The target was segregation and condensation protein B from Staphylococcaceae.

Target sequence: MEKMEIIEGLLYIAGDAGLSEEQLIMHVPITKAHLEKVVGEYSRPNLTIQRHGDRYFLQTTPEMEKYIQRILNDRPSQKLSQASLEVLSIIAYNQPVSRGDIEMMRGVASDGPVSTLLGKGLIAKKNMHDERAAHFVTTGHFLQLFGLESLEALPTQKDILEQEEMDLFFESIEEE

Starting minibinder sequence: MSEEERLKELTEEANELLDENSGGGSKEESKKLAKILYKMAELPERRFEERLRREGESESEEER

Co-folded model of the target and the binder:
Amino acid sequence: MEKMEIIEGLLYIAGDAGLSEEQLIMHVPITKAHLEKVVGEYSRPNLTIQRHGDRYFLQTTPEMEKYIQRILNDRPSQKLSQASLEVLSIIAYNQPVSRGDIEMMRGVASDGPVSTLLGKGLIAKKNMHDERAAHFVTTGHFLQLFGLESLEALPTQKDILEQEEMDLFFESIEEE
Amino acid sequence: MSEEERLKELTEEANELLDENSGGGSKEESKKLAKILYKMAELPERRFEERLRREGESESEEER
Repeated sequence: MEKMEIIEGLLYIAGDAGLSEEQLIMHVPITKAHLEKVVGEYSRPNLTIQRHGDRYFLQTTPEMEKYIQRILNDRPSQKLSQASLEVLSIIAYNQPVSRGDIEMMRGVASDGPVSTLLGKGLIAKKNMHDERAAHFVTTGHFLQLFGLESLEALPTQKDILEQEEMDLFFESIEEE
Repeated sequence: MSEEERLKELTEEANELLDENSGGGSKEESKKLAKILYKMAELPERRFEERLRREGESESEEER
């Protein structure tokens, strides 16, 4: 069986969790250089392999969107409550963080949103050596769902201000 | 518009983009989602910092 086919099958089974580069190197087996070549050469009309952080995922291509939309009308969406999205955002930018830190920043209890995000696989517990309370971090599934290559792709204040300046400029041109 | 209404609008926009993104979203949609993440994190952090500043000012006045 070709390396490409083995990788595809392993990523299919891994689902939303994906597989790390190390896992693929070990279990295929494959060298790093060959893995990068195989992923780069993977080309199908319906499926693609994407890297988010240190993990690889099998995903549908944009060409599949219209077919997926037909099915999603009959299934629950990936909808997040306002509270869950707020907590997720705090974790994304301040990780690792405890529930107590999240509650301090929000000013309200966060047990529910944390539980929801854990259940959706968007965050995970991380034990800190000298801390009794669990701390939370985002997962590879979070990166996949939000379309981020890595946590470094999260925008900074500078990135947002530059984008807002461009938006205002184009709005002024369009009004005239 | 209140901060609560702004958060609600950001939440609705995010969920619309997440539905579109679940099938392999575009670069543009991912940029919009990331911008919303920043905005959703900024508001509680800013309010927390303002609370600390006001408490610091009250302590200084008591010392006088």

All structures and outcomes below came from computation, and none was measured in an assay.

The first step combined K8V, N15D and L18F. Binder Lys8 grazed target Gln82, Asn15 hydrogen-bonded to the target's Leu80 backbone, and Leu18 rested on target Leu145 and Phe146. The set was predicted to be harmful and was dropped. Phe18 additionally reached target Leu80, but binder positions 15 and 21 lost their hydrogen bonds. Aspartate cannot donate to a backbone carbonyl as asparagine can, which may have contributed.

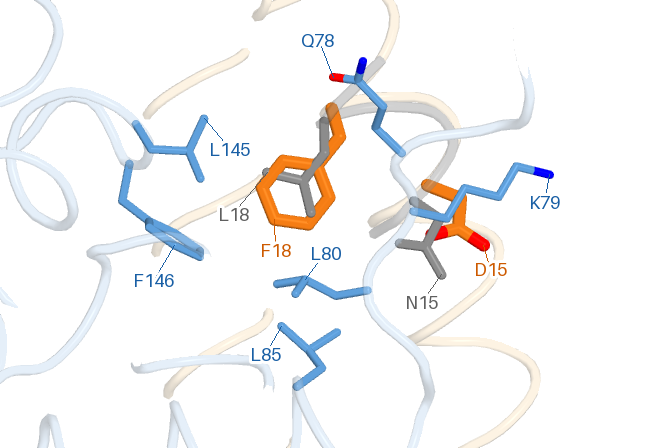
L18F and N15D, old side chains gray and new ones orange, beside target Lys79, Leu80, Leu145 and Phe146 in blue. Only one of the repeated predictions is pictured each time, with dashes for its possible hydrogen bonds; the description keeps to bonds found in a majority of the models.

Next came K39L, E45S and R51A. Binder Lys39 brushed target Glu164, Glu45 touched target Met105, and Arg51 hydrogen-bonded to the target's Met104 backbone. The predicted effect was neutral, so the parent sequence, the best design so far, stayed. None of the new residues held a steady contact, suggesting that the old ones were dispensable.

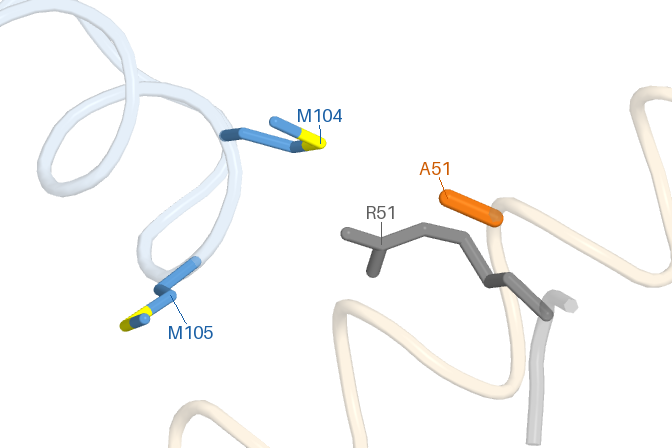
R51A beside target Met104 and Met105.

L37Y and A41F enlarged two residues of the second helix. Leu37 lay against target Ser89, Phe142 and Phe146, and Ala41 against target Ser89 and Tyr93. The pair brought a large predicted loss and was discarded. The binder could no longer be placed reliably, perhaps because two neighboring rings overfilled the available space.

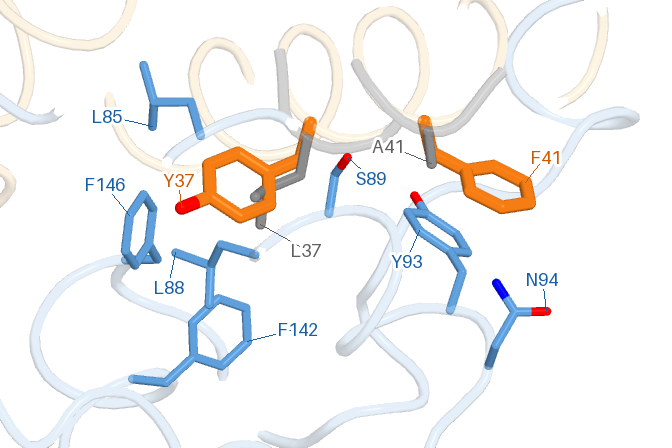
L37Y and A41F among target Ser89, Tyr93, Phe142 and Phe146.

K8H and T11L replaced two binder residues that touched target Gln82, Lys8 only lightly. The calculation disfavored this step, and it was not kept. Leu11 added target Ser81, but His8 held no contact, binder Leu7 left target Gln82, and binder Arg47 lost its salt bridge to target Glu86. The bulkier leucine may have shifted the first helix.

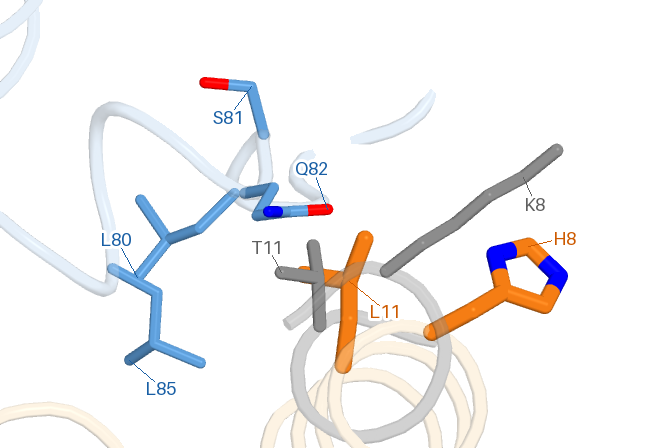
T11L and K8H near target Ser81, Gln82 and Leu85.

N21H and A41L altered an asparagine bonded to the target's Leu145 backbone and the alanine facing target Ser89 and Tyr93. They were predicted to be harmless but were not adopted. His21 preserved the hydrogen bond and Leu41 reached target Ile90, while binder Arg47 lost its salt bridge. Position 41 apparently had room for a larger aliphatic group.

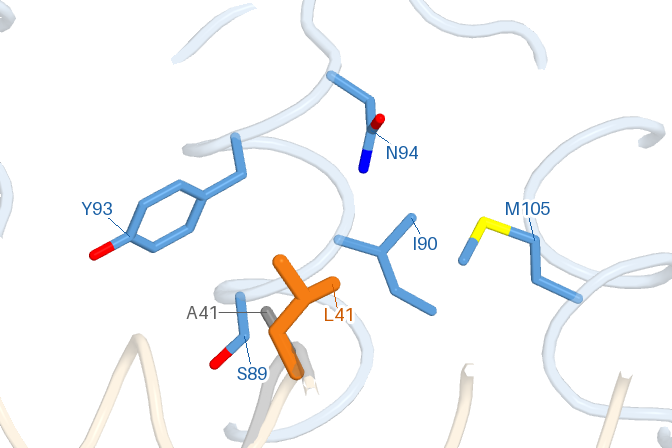
A41L against target Ser89, Ile90 and Tyr93.

D19N, L37I and R51S followed. Binder Asp19 skimmed target Leu72, Ser77 and Gln78, while Leu37 and Arg51 sat as before. The result was computed as neutral, and the parent sequence stood. Ile37 kept target Ser89 and Phe146 and exchanged Phe142 for Tyr93, Asn19 remained peripheral, and Ser51 held no contact. Isoleucine probably fitted because it matches leucine in size and hydrophobicity.

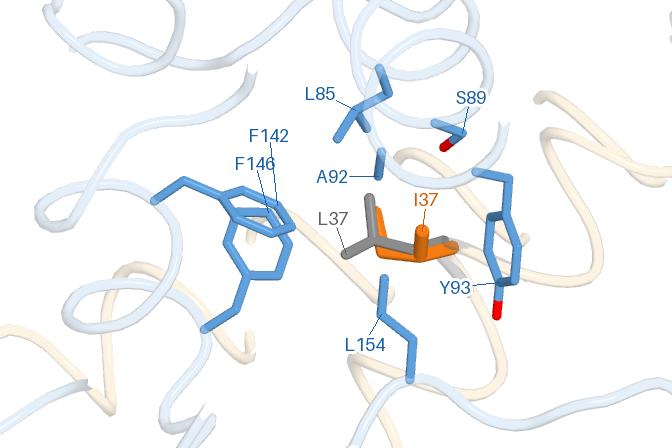
L37I among target Ser89, Tyr93, Phe142 and Phe146.

L18F, L33I and I36H changed two leucines lying on target Phe146 and an isoleucine at the edge of target Leu85. This step was predicted to be strongly deleterious and was rejected. No dependable model of the complex emerged, so contacts could not identify a cause. Reshaping three hydrophobic residues may have disturbed how the binder's helices met.

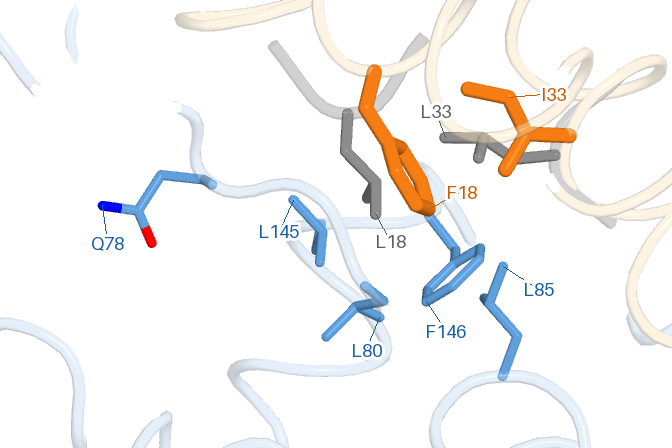
L18F and L33I near target Leu80, Leu85, Leu145 and Phe146.

In S30V, L37E and A41H, a serine touching target Gly147 changed along with the two residues facing target Ser89. A predicted loss ruled the set out. The binder's placement was again uncertain, though burying a glutamate beside the target's phenylalanines would plausibly be costly.

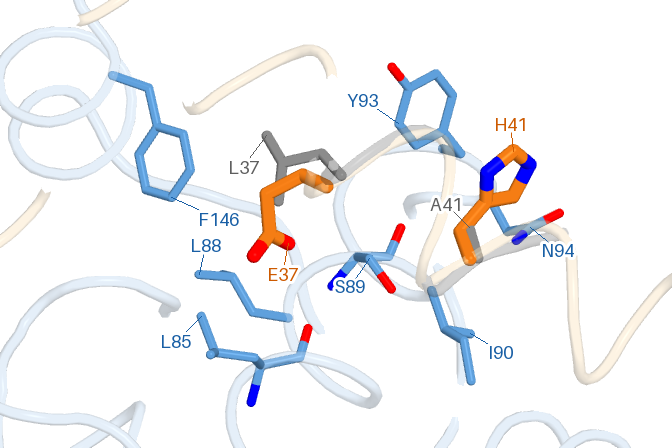
L37E and A41H beside target Ser89, Tyr93 and Phe146.

The next substitutions were E4Y, G24V and M40I. Binder Glu4 grazed target Gln82, Gly24 skirted target Thr60 and Pro62, and Met40 covered target Leu85 and Glu86. Neither gain nor loss was predicted, and none was retained. Val24 settled on target Pro62 and Ile40 added target Ser89, but contacts lost around target Leu145 to Gly147 may have offset these additions.

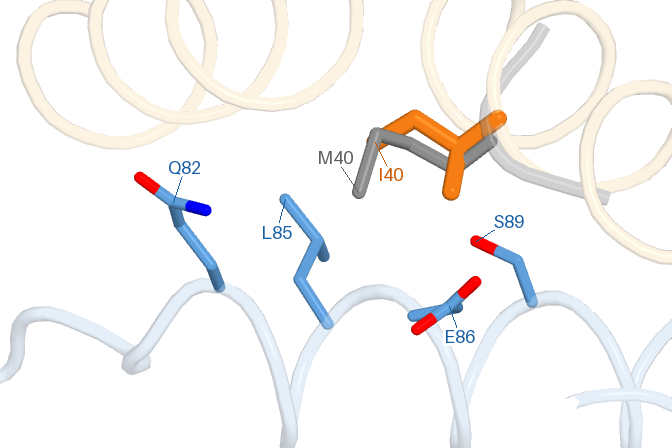
M40I against target Leu85, Glu86 and Ser89.

L7M and E20R replaced a leucine resting on target Gln82 and a glutamate just reaching target Glu65. The calculation favored the pair, which entered the parent sequence. Met7 spanned target Gln82 and Glu86, although binder Met40 and Arg47 let go of the latter, and Arg20 lightly touched target Glu65 and Gln69. Methionine's longer reach, relief of repulsion between glutamates, or both could have been responsible.

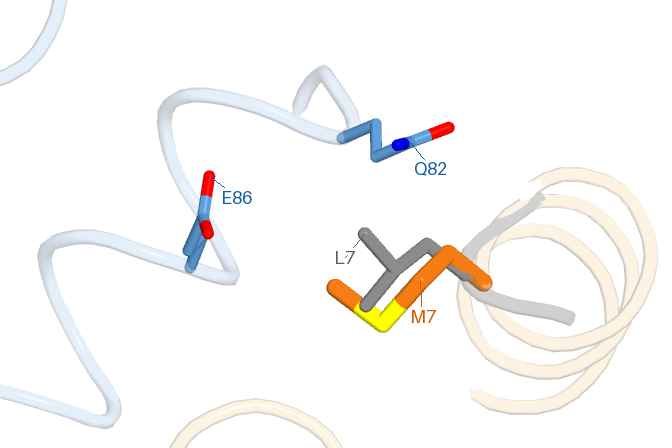
L7M beside target Gln82 and Glu86.

K8R, P44V and E62P were made on that background. Binder Lys8 brushed target Gln82, Pro44 lay on target Glu86 and Ile90, and Glu62 had no lasting partner. Predicted to be beneficial, all three were carried forward. Val44 added target Met105 and binder Arg47 regained its salt bridge, while Arg8 and Pro62 gained nothing. Valine offers a hydrophobic surface and the backbone NH that proline lacks, so it may have suited this helix, but it was not tested alone.

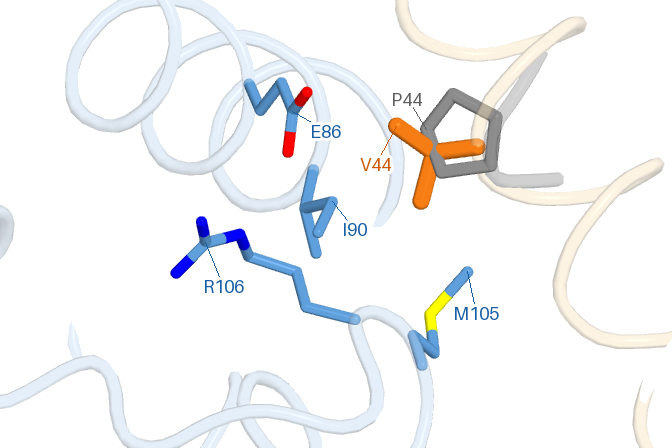
P44V among target Glu86, Ile90 and Met105.

Of the residues changed by E4R, Y38F and E61V, only Tyr38 engaged the target, at Tyr93, Pro155, Thr156, Gln157 and Ile160. The step was predicted to be harmless and left the parent sequence in place. Phe38 kept the same partners, suggesting that the ring mattered more than its hydroxyl.

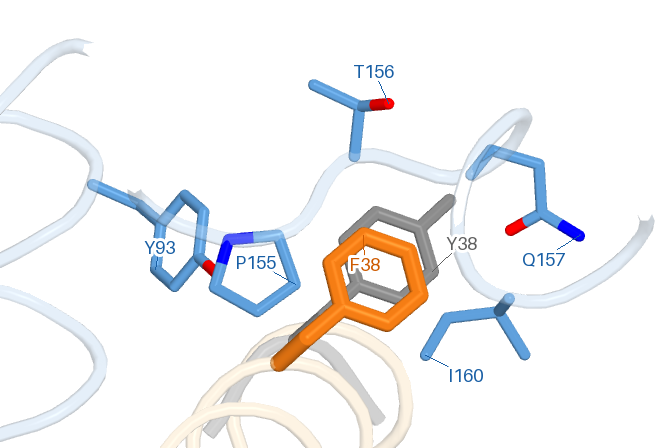
Y38F with target Tyr93, Pro155 and Ile160.

S30Y, E45R and R64P changed the serine on target Gly147 and two residues then without steady target contacts. They gave a predicted gain and joined the parent sequence. Tyr30 covered target Phe146 as well as Gly147, and binder Lys39 reached target Ile160. Since Arg45 and Pro64 stayed unengaged, the ring's broader packing was a likely explanation, though no variant isolated it.

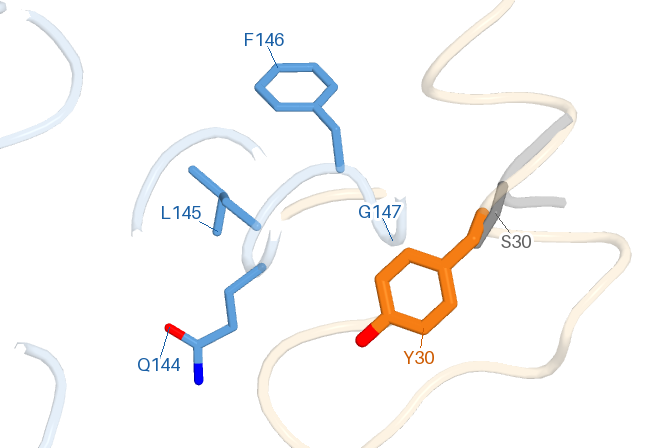
S30Y beside target Phe146 and Gly147.

Then came G23E, K35R and E63V. The binder's Gly23 backbone hydrogen-bonded to target Thr60, Lys35 lay along target Pro155, Ile160 and Gln163, and Glu63 was free of the target. The calculation was indifferent, and the set was not taken up. Glu23 traded the old bond for one to target Gln69, possibly an even exchange, and Arg35 reproduced the lysine's contacts.

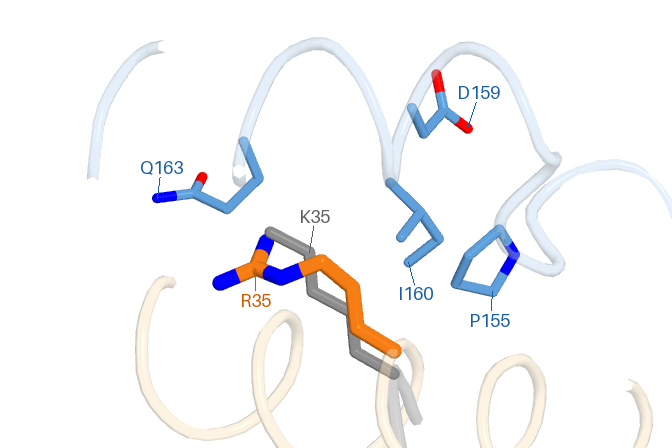
K35R alongside target Pro155, Ile160 and Gln163.

Y38F was tried again with F48Y, altering the rings on target Tyr93 and on target Met104 and Met105, respectively. With a neutral prediction, the parent sequence remained. Both rings held their partners, so neither site seemed sensitive to a hydroxyl.

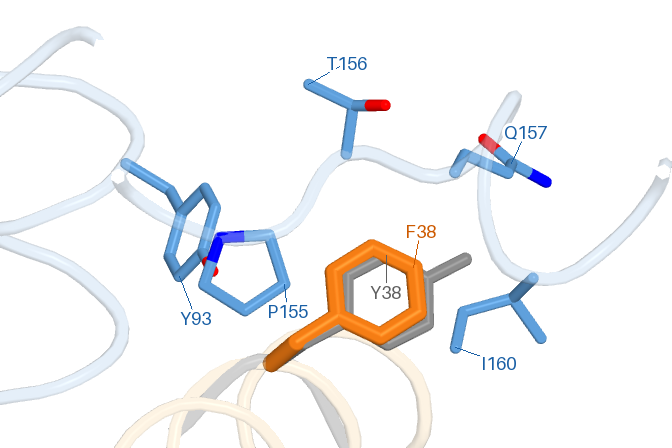
Y38F near target Tyr93, Thr156 and Gln157.

Another step joined Y38F and F48Y to R46S, which replaced an arginine with no stable target contact. This too was predicted to be neutral and was not kept. The rings packed as before and Ser46 found no partner, consistent with a position outside the interface.

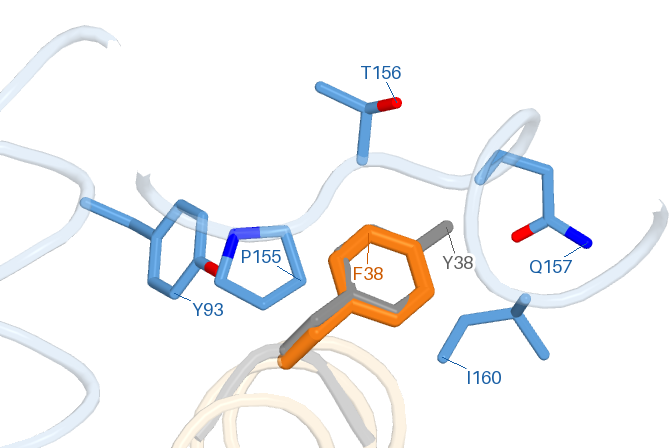
Y38F amid target Tyr93, Pro155, Gln157 and Ile160.

The best design overall carried L7M, K8R, E20R, S30Y, P44V, E45R, E62P and R64P. It showed a large predicted gain over the start, with a confidently modelled interface.

Final sequence: MSEEERMRELTEEANELLDRNSGGGSKEEYKKLAKILYKMAELVRRRFEERLRREGESESEPEP

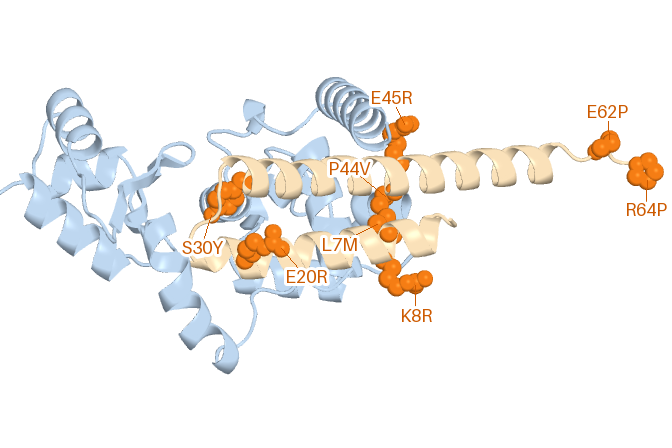
The final complex, with the target pale blue, the binder pale orange and the substituted side chains as orange spheres.

The predictions favored a binder that covered the target's Phe142, Leu145 and Phe146 with aliphatic residues at 18, 33 and 37, bordered by tyrosine at 30. An aromatic ring at binder position 38 suited target Tyr93 and Pro155, alanine or leucine fitted at 41, and valine at 44 and a ring at 48 met the target's Ile90, Met104 and Met105. Binder Met7 lay across target Gln82 and Glu86, while Asn15 bonded to the target backbone and Arg47 paired with target Glu86. Positions 39, 45 and 51 were tolerant.

The calculation disfavored combinations placing rings or charge at both 37 and 41, phenylalanine at 18, aspartate at 15 or leucine at 11. Each came with other substitutions, so these cautions apply most firmly to the combinations tried.